# Mutations of a minibinder against a phosphoglycolate phosphatase

A surface that mixes aliphatic side chains with amides, histidines and exposed backbone poses two problems for a binder, which must cover the nonpolar groups while offering hydrogen bonds to the polar groups it strips of water. The site studied here, on a phosphoglycolate phosphatase from a Spirochaetota bacterium, was such a surface, formed by a helix, nearby loops and part of a strand. All structures and mutational effects came from computation, and none was measured experimentally.

Target sequence: MGIDGVIFDLDGTLLDTIADLAYSVNNVLLRYGYRTHPVEAYKQFIGDGMAMLIQRAVGETCSDKEITKLVSELKDEYAKNWNRETKPYSGVHDLLKELSHKKIKISVFSNKSHEFTVEMVKYYFPDIAFSTILGLQDSIPRKPDPHGALLIAHTMQLEPSQIAMIGDSATDVEMAHACGMYSIGVSWGYRPVALLLQHHPHAIANTPGDIIRIITSVI

Starting minibinder, 68 residues: MSEELRQKVKALAAQLAREAVEEGFTAKDLGDALPSFMRYARDTFGDDPETLLLFGTELIKNYFKFAN

Predicted structure:
Amino acid sequence: MGIDGVIFDLDGTLLDTIADLAYSVNNVLLRYGYRTHPVEAYKQFIGDGMAMLIQRAVGETCSDKEITKLVSELKDEYAKNWNRETKPYSGVHDLLKELSHKKIKISVFSNKSHEFTVEMVKYYFPDIAFSTILGLQDSIPRKPDPHGALLIAHTMQLEPSQIAMIGDSATDVEMAHACGMYSIGVSWGYRPVALLLQHHPHAIANTPGDIIRIITSVI
Amino acid sequence: MSEELRQKVKALAAQLAREAVEEGFTAKDLGDALPSFMRYARDTFGDDPETLLLFGTELIKNYFKFAN
Repeated sequence: MGIDGVIFDLDGTLLDTIADLAYSVNNVLLRYGYRTHPVEAYKQFIGDGMAMLIQRAVGETCSDKEITKLVSELKDEYAKNWNRETKPYSGVHDLLKELSHKKIKISVFSNKSHEFTVEMVKYYFPDIAFSTILGLQDSIPRKPDPHGALLIAHTMQLEPSQIAMIGDSATDVEMAHACGMYSIGVSWGYRPVALLLQHHPHAIANTPGDIIRIITSVI
Repeated sequence: MSEELRQKVKALAAQLAREAVEEGFTAKDLGDALPSFMRYARDTFGDDPETLLLFGTELIKNYFKFAN
């Protein structure tokens, strides 16, 4: 059974977002008297939603009320800053076009807030027809819970075994395995490849072009 | 094996060993993940036994070097 659909993570997979996220979080941290961080540190902080991003960046105990306030500030900051330095990784746009030409259904599932996920995907990939664009929202458990991925599989009218989950973090590999999807880790994103390998992905892509090769060789 | 390929194999093995140590892998964690690491090496460099042996020995060697 071949692969007829793909689900992409956004940050660290389709889009290199780390500079704009770091800039936005650092502005909020500085405003409230917290220590800022170099951009590279944010690669370890992101992937589990804005609340967790703030908790990790603050680096000390914060009340739920304080976290909620800082997340609201971050949303306002990021709304102004999300397209300053953010761009697709080299080869990603060509990959998406090739998948479309091959009639492979394309979706996005991210732990980034749903509103930003939809806005950013449409901004950077306006010429690509996505089956589903899903971000973090209250009605859907975050990754690695498989419910969002299974919802997407349903909307694509595909069995999980016909779908490749593609991302740069262990979260995406875990989710793929929990719902029976093919797992492809990418080596160009934010997370260490050794950590991805610890979770036994079916493949690692080193370039977006590798994804085409991997998908077409699945039997 | 060319010297260029040898250096690429050693470089990837050292990179992954350093990452494993930094992420807190125990020796057991590395052993449990070894099939995944070897598959990645095979997919990257091909299935020549000499190449894969070099990768595996460099990975293990560097892991214990960096863990100390």

In the starting model, binder Leu16, Phe25, Phe37 and Tyr40 covered a nonpolar patch comprising target Val193, Ala194 and Leu197. Binder Glu19, Ser36 and Arg39 hydrogen-bonded to the target backbone. Each mutant was made from the best design at that point, termed the parent. Residues below belong to the binder unless assigned to the target.

(1) Mutating phenylalanine 25 to isoleucine, alanine 33 to serine and serine 36 to glutamine greatly increased predicted affinity. In the loop, Ile25 retained the contacts with target Ala194 and Gln198. In helix 2, Ser33 hydrogen-bonded to target Gln198, which alanine had only grazed. Gln36 stayed against target Leu197 and His200 but lost serine's backbone hydrogen bond. Elsewhere, Thr44 gained a hydrogen bond to target Asn206, and Leu16 left target Leu197. Satisfying the target's amides plausibly helped, although no mutation could be credited individually. This mutant became the parent.

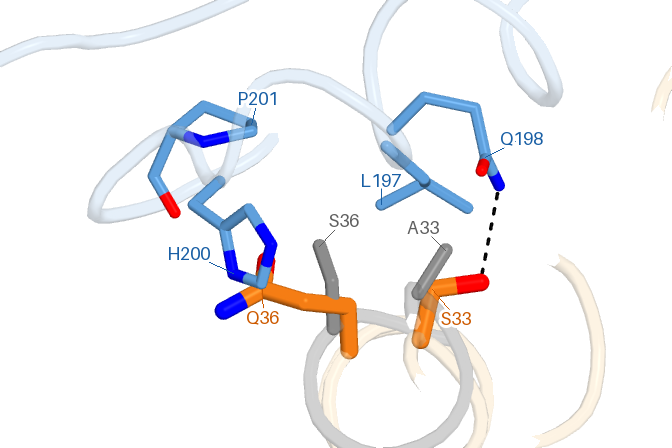
Serine 36 to glutamine and alanine 33 to serine near target Leu197, Gln198 and His200, with old side chains gray, new ones orange and target residues blue. The close-ups each come from a single predicted structure, whose polar contacts are dashed; some don't hold up in repeat predictions, and the text doesn't count them.

(2) A mutant combining serine 33 to alanine, glutamine 36 to histidine and threonine 44 to asparagine was expected to fall far behind the parent if tested. These helix 2 positions had engaged target Gln198, Leu197, His200 and Asn206. Alanine could not supply serine's hydrogen bond, but no reliable complex emerged to establish the cause.

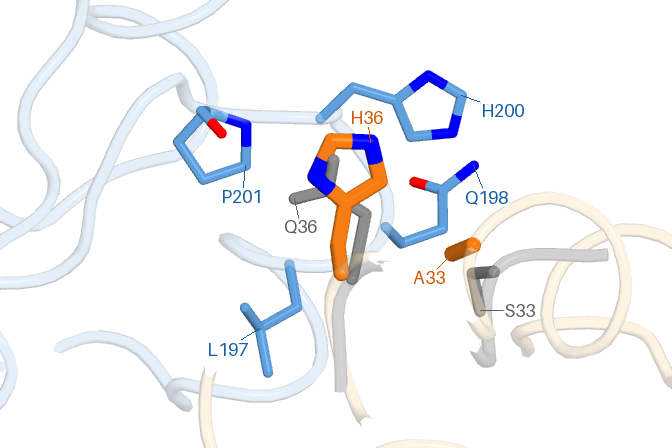
Glutamine 36 to histidine and serine 33 to alanine, with target Leu197, Gln198 and His200.

(3) With isoleucine 25 to glutamate and arginine 39 to glutamine, the design was modelled as a much worse binder than the parent. It could not be placed with confidence. Ile25 had rested on target Ala194 and Gln198, while Arg39 in helix 2 had bonded to the backbone of target Pro201 and His202. A carboxylate may have been costly to bury in isoleucine's place.

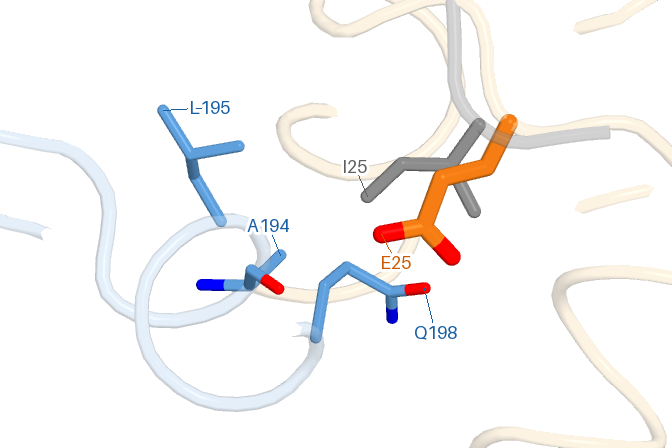
Isoleucine 25 to glutamate, superimposed on the parent's pose beside target Ala194, Leu195 and Gln198.

(4) The prediction for glutamate 19 to arginine with aspartate 29 to histidine was much poorer binding. In helix 1, Glu19 had lain against target Pro192 and bonded to the backbone of target Val193 and Ala194, whereas Asp29 had scarcely reached target Gln198. Backbone NH groups at the start of a helix favor an acceptor such as carboxylate, so arginine was probably mismatched, although its placement remained uncertain.

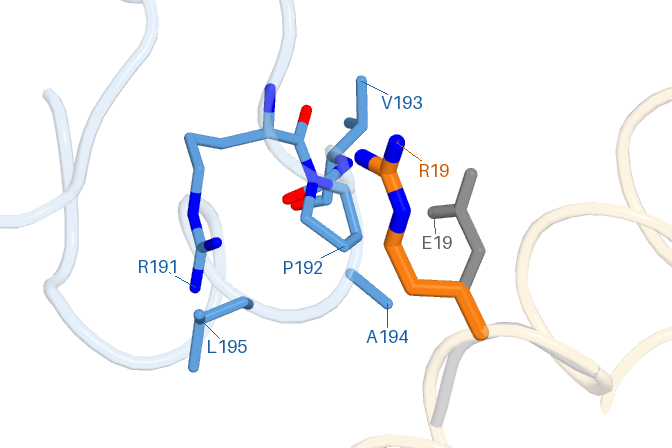
Glutamate 19 to arginine, overlaid on the parent's pose with target Arg191 through Leu195.

(5) Mutating glutamate 19 to leucine and aspartate 43 to glutamine sharply decreased computed affinity. No dependable binding geometry was found. Asp43 had made no persistent target contact, which pointed toward position 19, where leucine offered nonpolar bulk but could accept no hydrogen bonds.

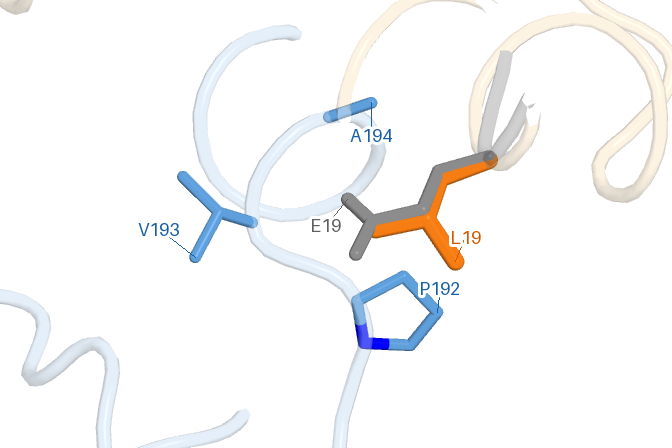
Glutamate 19 to leucine, overlaid on the parent's pose with target Pro192, Val193 and Ala194.

(6) Glutamine 36 to threonine with arginine 39 to glutamate was expected to trail the parent by a wide margin. Thr36 kept contact with target Leu197 and hydrogen-bonded to target His200, and Leu16 regained target Leu197. Glu39, however, lost arginine's contacts with target Pro201 and His202. A negative charge near backbone carbonyls may have been unfavorable, as may the shortening of residue 36.

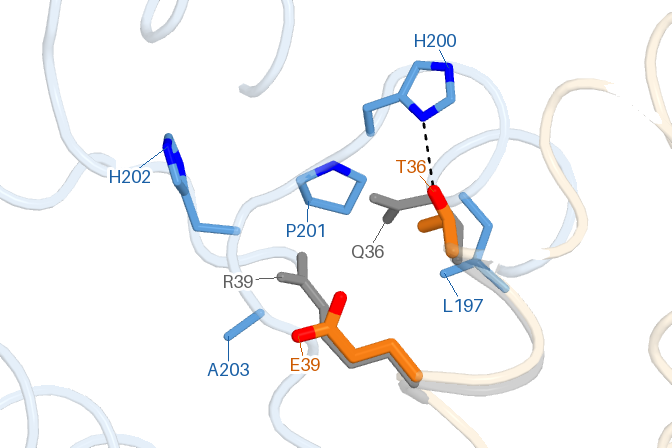
Glutamine 36 to threonine and arginine 39 to glutamate, with target Leu197, His200, Pro201 and His202.

(7) The mutant bearing glutamate 19 to tyrosine and threonine 44 to valine was predicted to be a far worse binder than the parent. Its position on the target was unresolved. Tyrosine removed the carboxylate that had met the target backbone, and valine, though shaped like threonine, lacked the hydroxyl that had bonded to target Asn206. Either loss could have contributed.

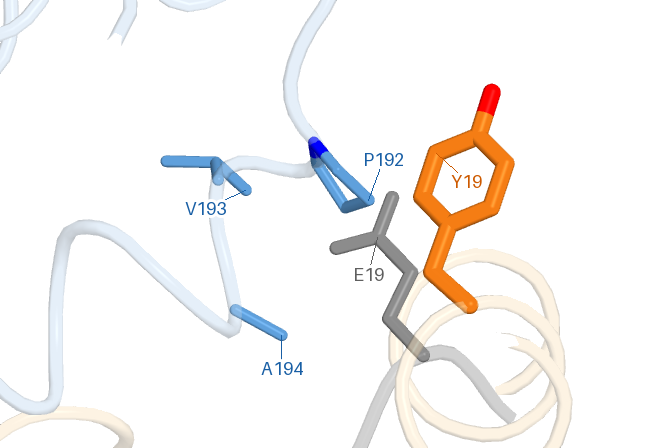
Glutamate 19 to tyrosine, with target Pro192, Val193 and Ala194.

(8) For isoleucine 25 to leucine, glutamine 36 to asparagine and threonine 44 to leucine, the computed result was much weaker binding. Leu25 kept target Gln198 but lost target Ala194, Leu44 only brushed target Asn206, and Ser33 no longer bonded to target Gln198. Asn36 gained hydrogen bonds to target His200 and the backbone of target Leu197, which apparently did not compensate.

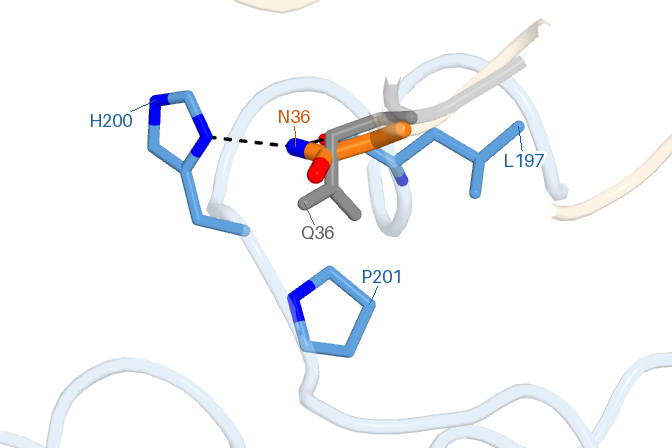
Glutamine 36 to asparagine, with target Leu197, His200 and Pro201.

(9) Mutating arginine 39 to methionine and threonine 44 to asparagine increased predicted affinity. Asn44, whose amide could both donate and accept, preserved the hydrogen bond to target Asn206. Met39 gave up arginine's backbone bonds and only skimmed target Leu197, Pro201 and His202. Those bonds were evidently dispensable here, but the contacts did not explain the gain. This mutant became the parent.

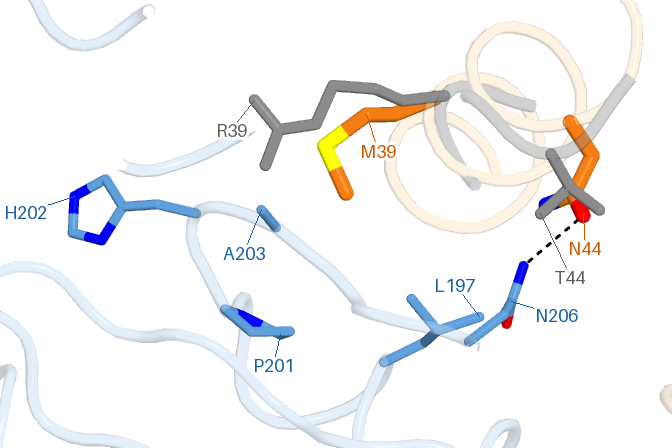
Arginine 39 to methionine and threonine 44 to asparagine, with target Leu197, Pro201, His202 and Asn206.

(10) Glutamine 7 to glutamate, arginine 18 to lysine and glycine 31 to glutamate were together expected to leave the design behind the parent. None of these helical positions contacted the target consistently, before or after. Target Gln198 exchanged its hydrogen bond with Ser33 for one with Asp29, suggesting an indirect effect on how helix 2 sat.

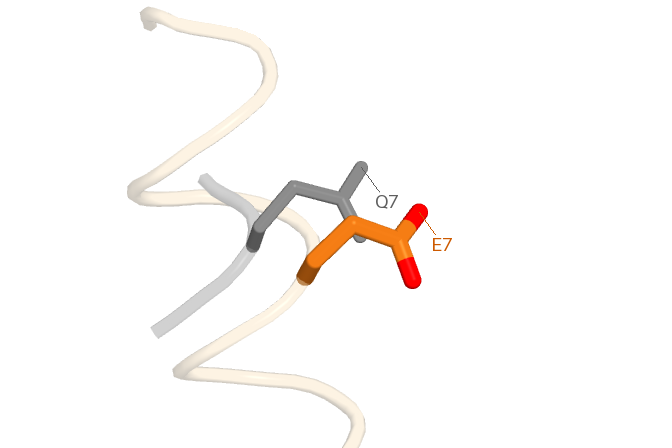
Glutamine 7 to glutamate, with no target residue near enough to be drawn.

(11) With aspartate 29 to glutamate and glycine 31 to glutamate, both in helix 2, the design was modelled as a far worse binder than the parent. Residue 29 still only grazed target Gln198, and residue 31 remained outside the interface. Ser33 traded its original bond to target Gln198 for bonds to that residue's backbone and to target His200. Both Glu31 mutants thus disturbed Ser33, although neither isolated that mutation.

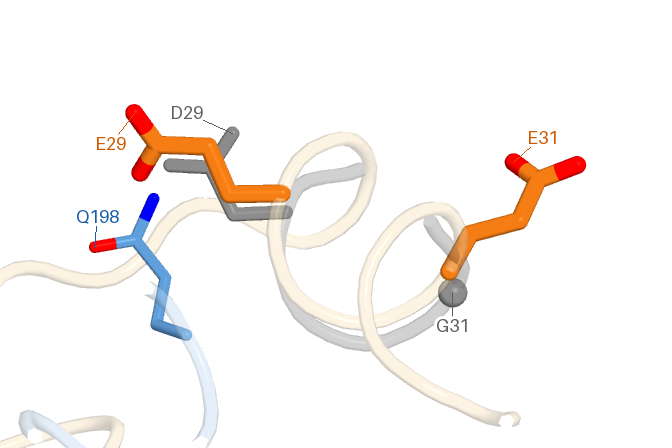
Aspartate 29 to glutamate and glycine 31 to glutamate, with target Gln198.

(12) For leucine 16 to alanine, glutamate 19 to aspartate and alanine 20 to histidine, all in helix 1, the prediction was much poorer binding. No trustworthy complex was obtained. Alanine may have uncovered target Val193 and Ala194, aspartate may have been too short to reach their backbone, and histidine may have crowded target Ala194, which Ala20 had lightly touched.

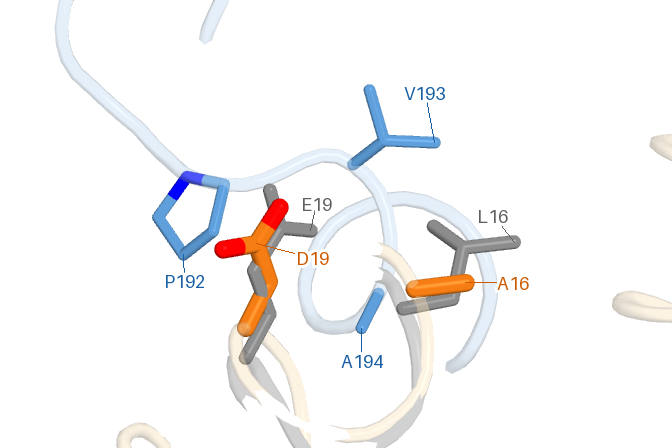
Glutamate 19 to aspartate and leucine 16 to alanine, superimposed on the parent's pose with target Pro192, Val193 and Ala194.

(13) Mutating aspartate 29 to glutamate and leucine 34 to phenylalanine roughly maintained predicted affinity. Residue 29 stayed at the fringe of target Gln198, and neither side chain at position 34 in helix 2 engaged the target steadily. This tolerance of Glu29 made Glu31 the likelier liability in mutant 11. The parent was retained.

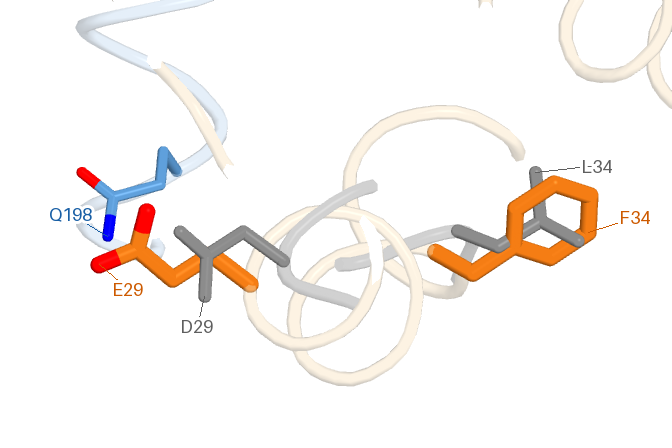
Aspartate 29 to glutamate and leucine 34 to phenylalanine, with target Gln198.

(14) Isoleucine 25 to leucine with phenylalanine 37 to leucine was expected to test far below the parent. Both original residues had covered target Ala194, with Phe37 in helix 2 also resting on target Leu197. The mutant had no well-defined placement. Since both positions stayed hydrophobic, shape and size probably mattered, consistent with the contact that Leu25 lost in mutant 8.

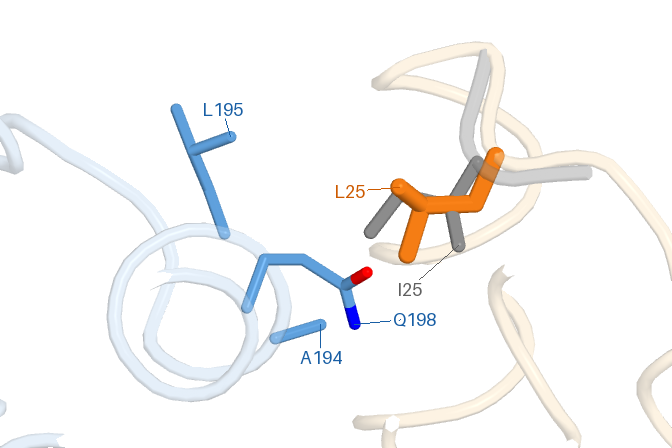
Isoleucine 25 to leucine, overlaid on the parent's pose with target Ala194, Leu195 and Gln198.

(15) The mutant carrying isoleucine 25 to tryptophan and tyrosine 40 to aspartate was computed to be a much worse binder than the parent. From helix 2, Tyr40 had spanned target Val193, Leu197, Ile204 and Asn206, hydrogen-bonding to the last. The binder adopted a different pose in which neither new residue held contact. Loss of the tyrosine ring, added bulk in the loop, or both may have displaced it.

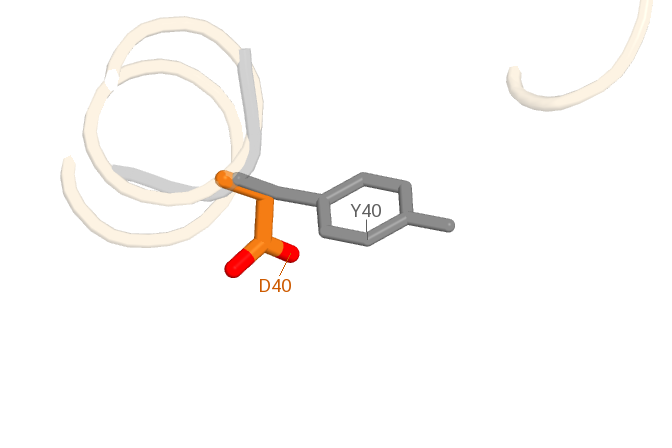
Tyrosine 40 to aspartate, with the parent superimposed on the new pose and no target residue near enough to be drawn.

The best design was mutant 9, predicted to bind far better than the starting minibinder. It carried Ile25, Ser33 and Gln36 from mutant 1, together with Met39 and Asn44.

Final sequence: MSEELRQKVKALAAQLAREAVEEGITAKDLGDSLPQFMMYARDNFGDDPETLLLFGTELIKNYFKFAN

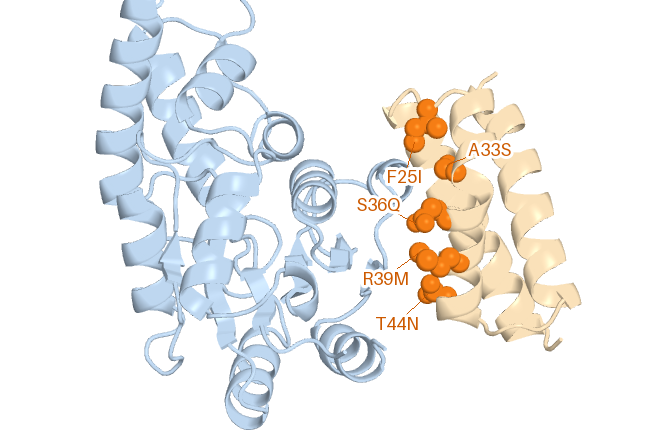
The final complex, with the target pale blue, the binder pale orange and side chains differing from the start shown as orange spheres.

The predictions favored a closely fitted nonpolar cover for target Val193, Ala194 and Leu197, supplied by Leu16, β-branched Ile25 and aromatic Phe37 and Tyr40. Around it, they favored glutamate at position 19 for the backbone at the start of the target helix, a small hydroxyl at 33 for target Gln198, and a hydrogen-bonding side chain at 44 for target Asn206. Glu23, which was never varied, lay against target Pro192 and Leu195, and Gln36 against target Leu197 and His200. Position 39 did not need a positive charge. Disfavored designs included those that replaced Glu19 or Ile25, removed the aromatic ring at 37 or 40, made 44 aliphatic, or put glutamate at 31 or 39. Because mutations always came in combination, each of these preferences remained an inference.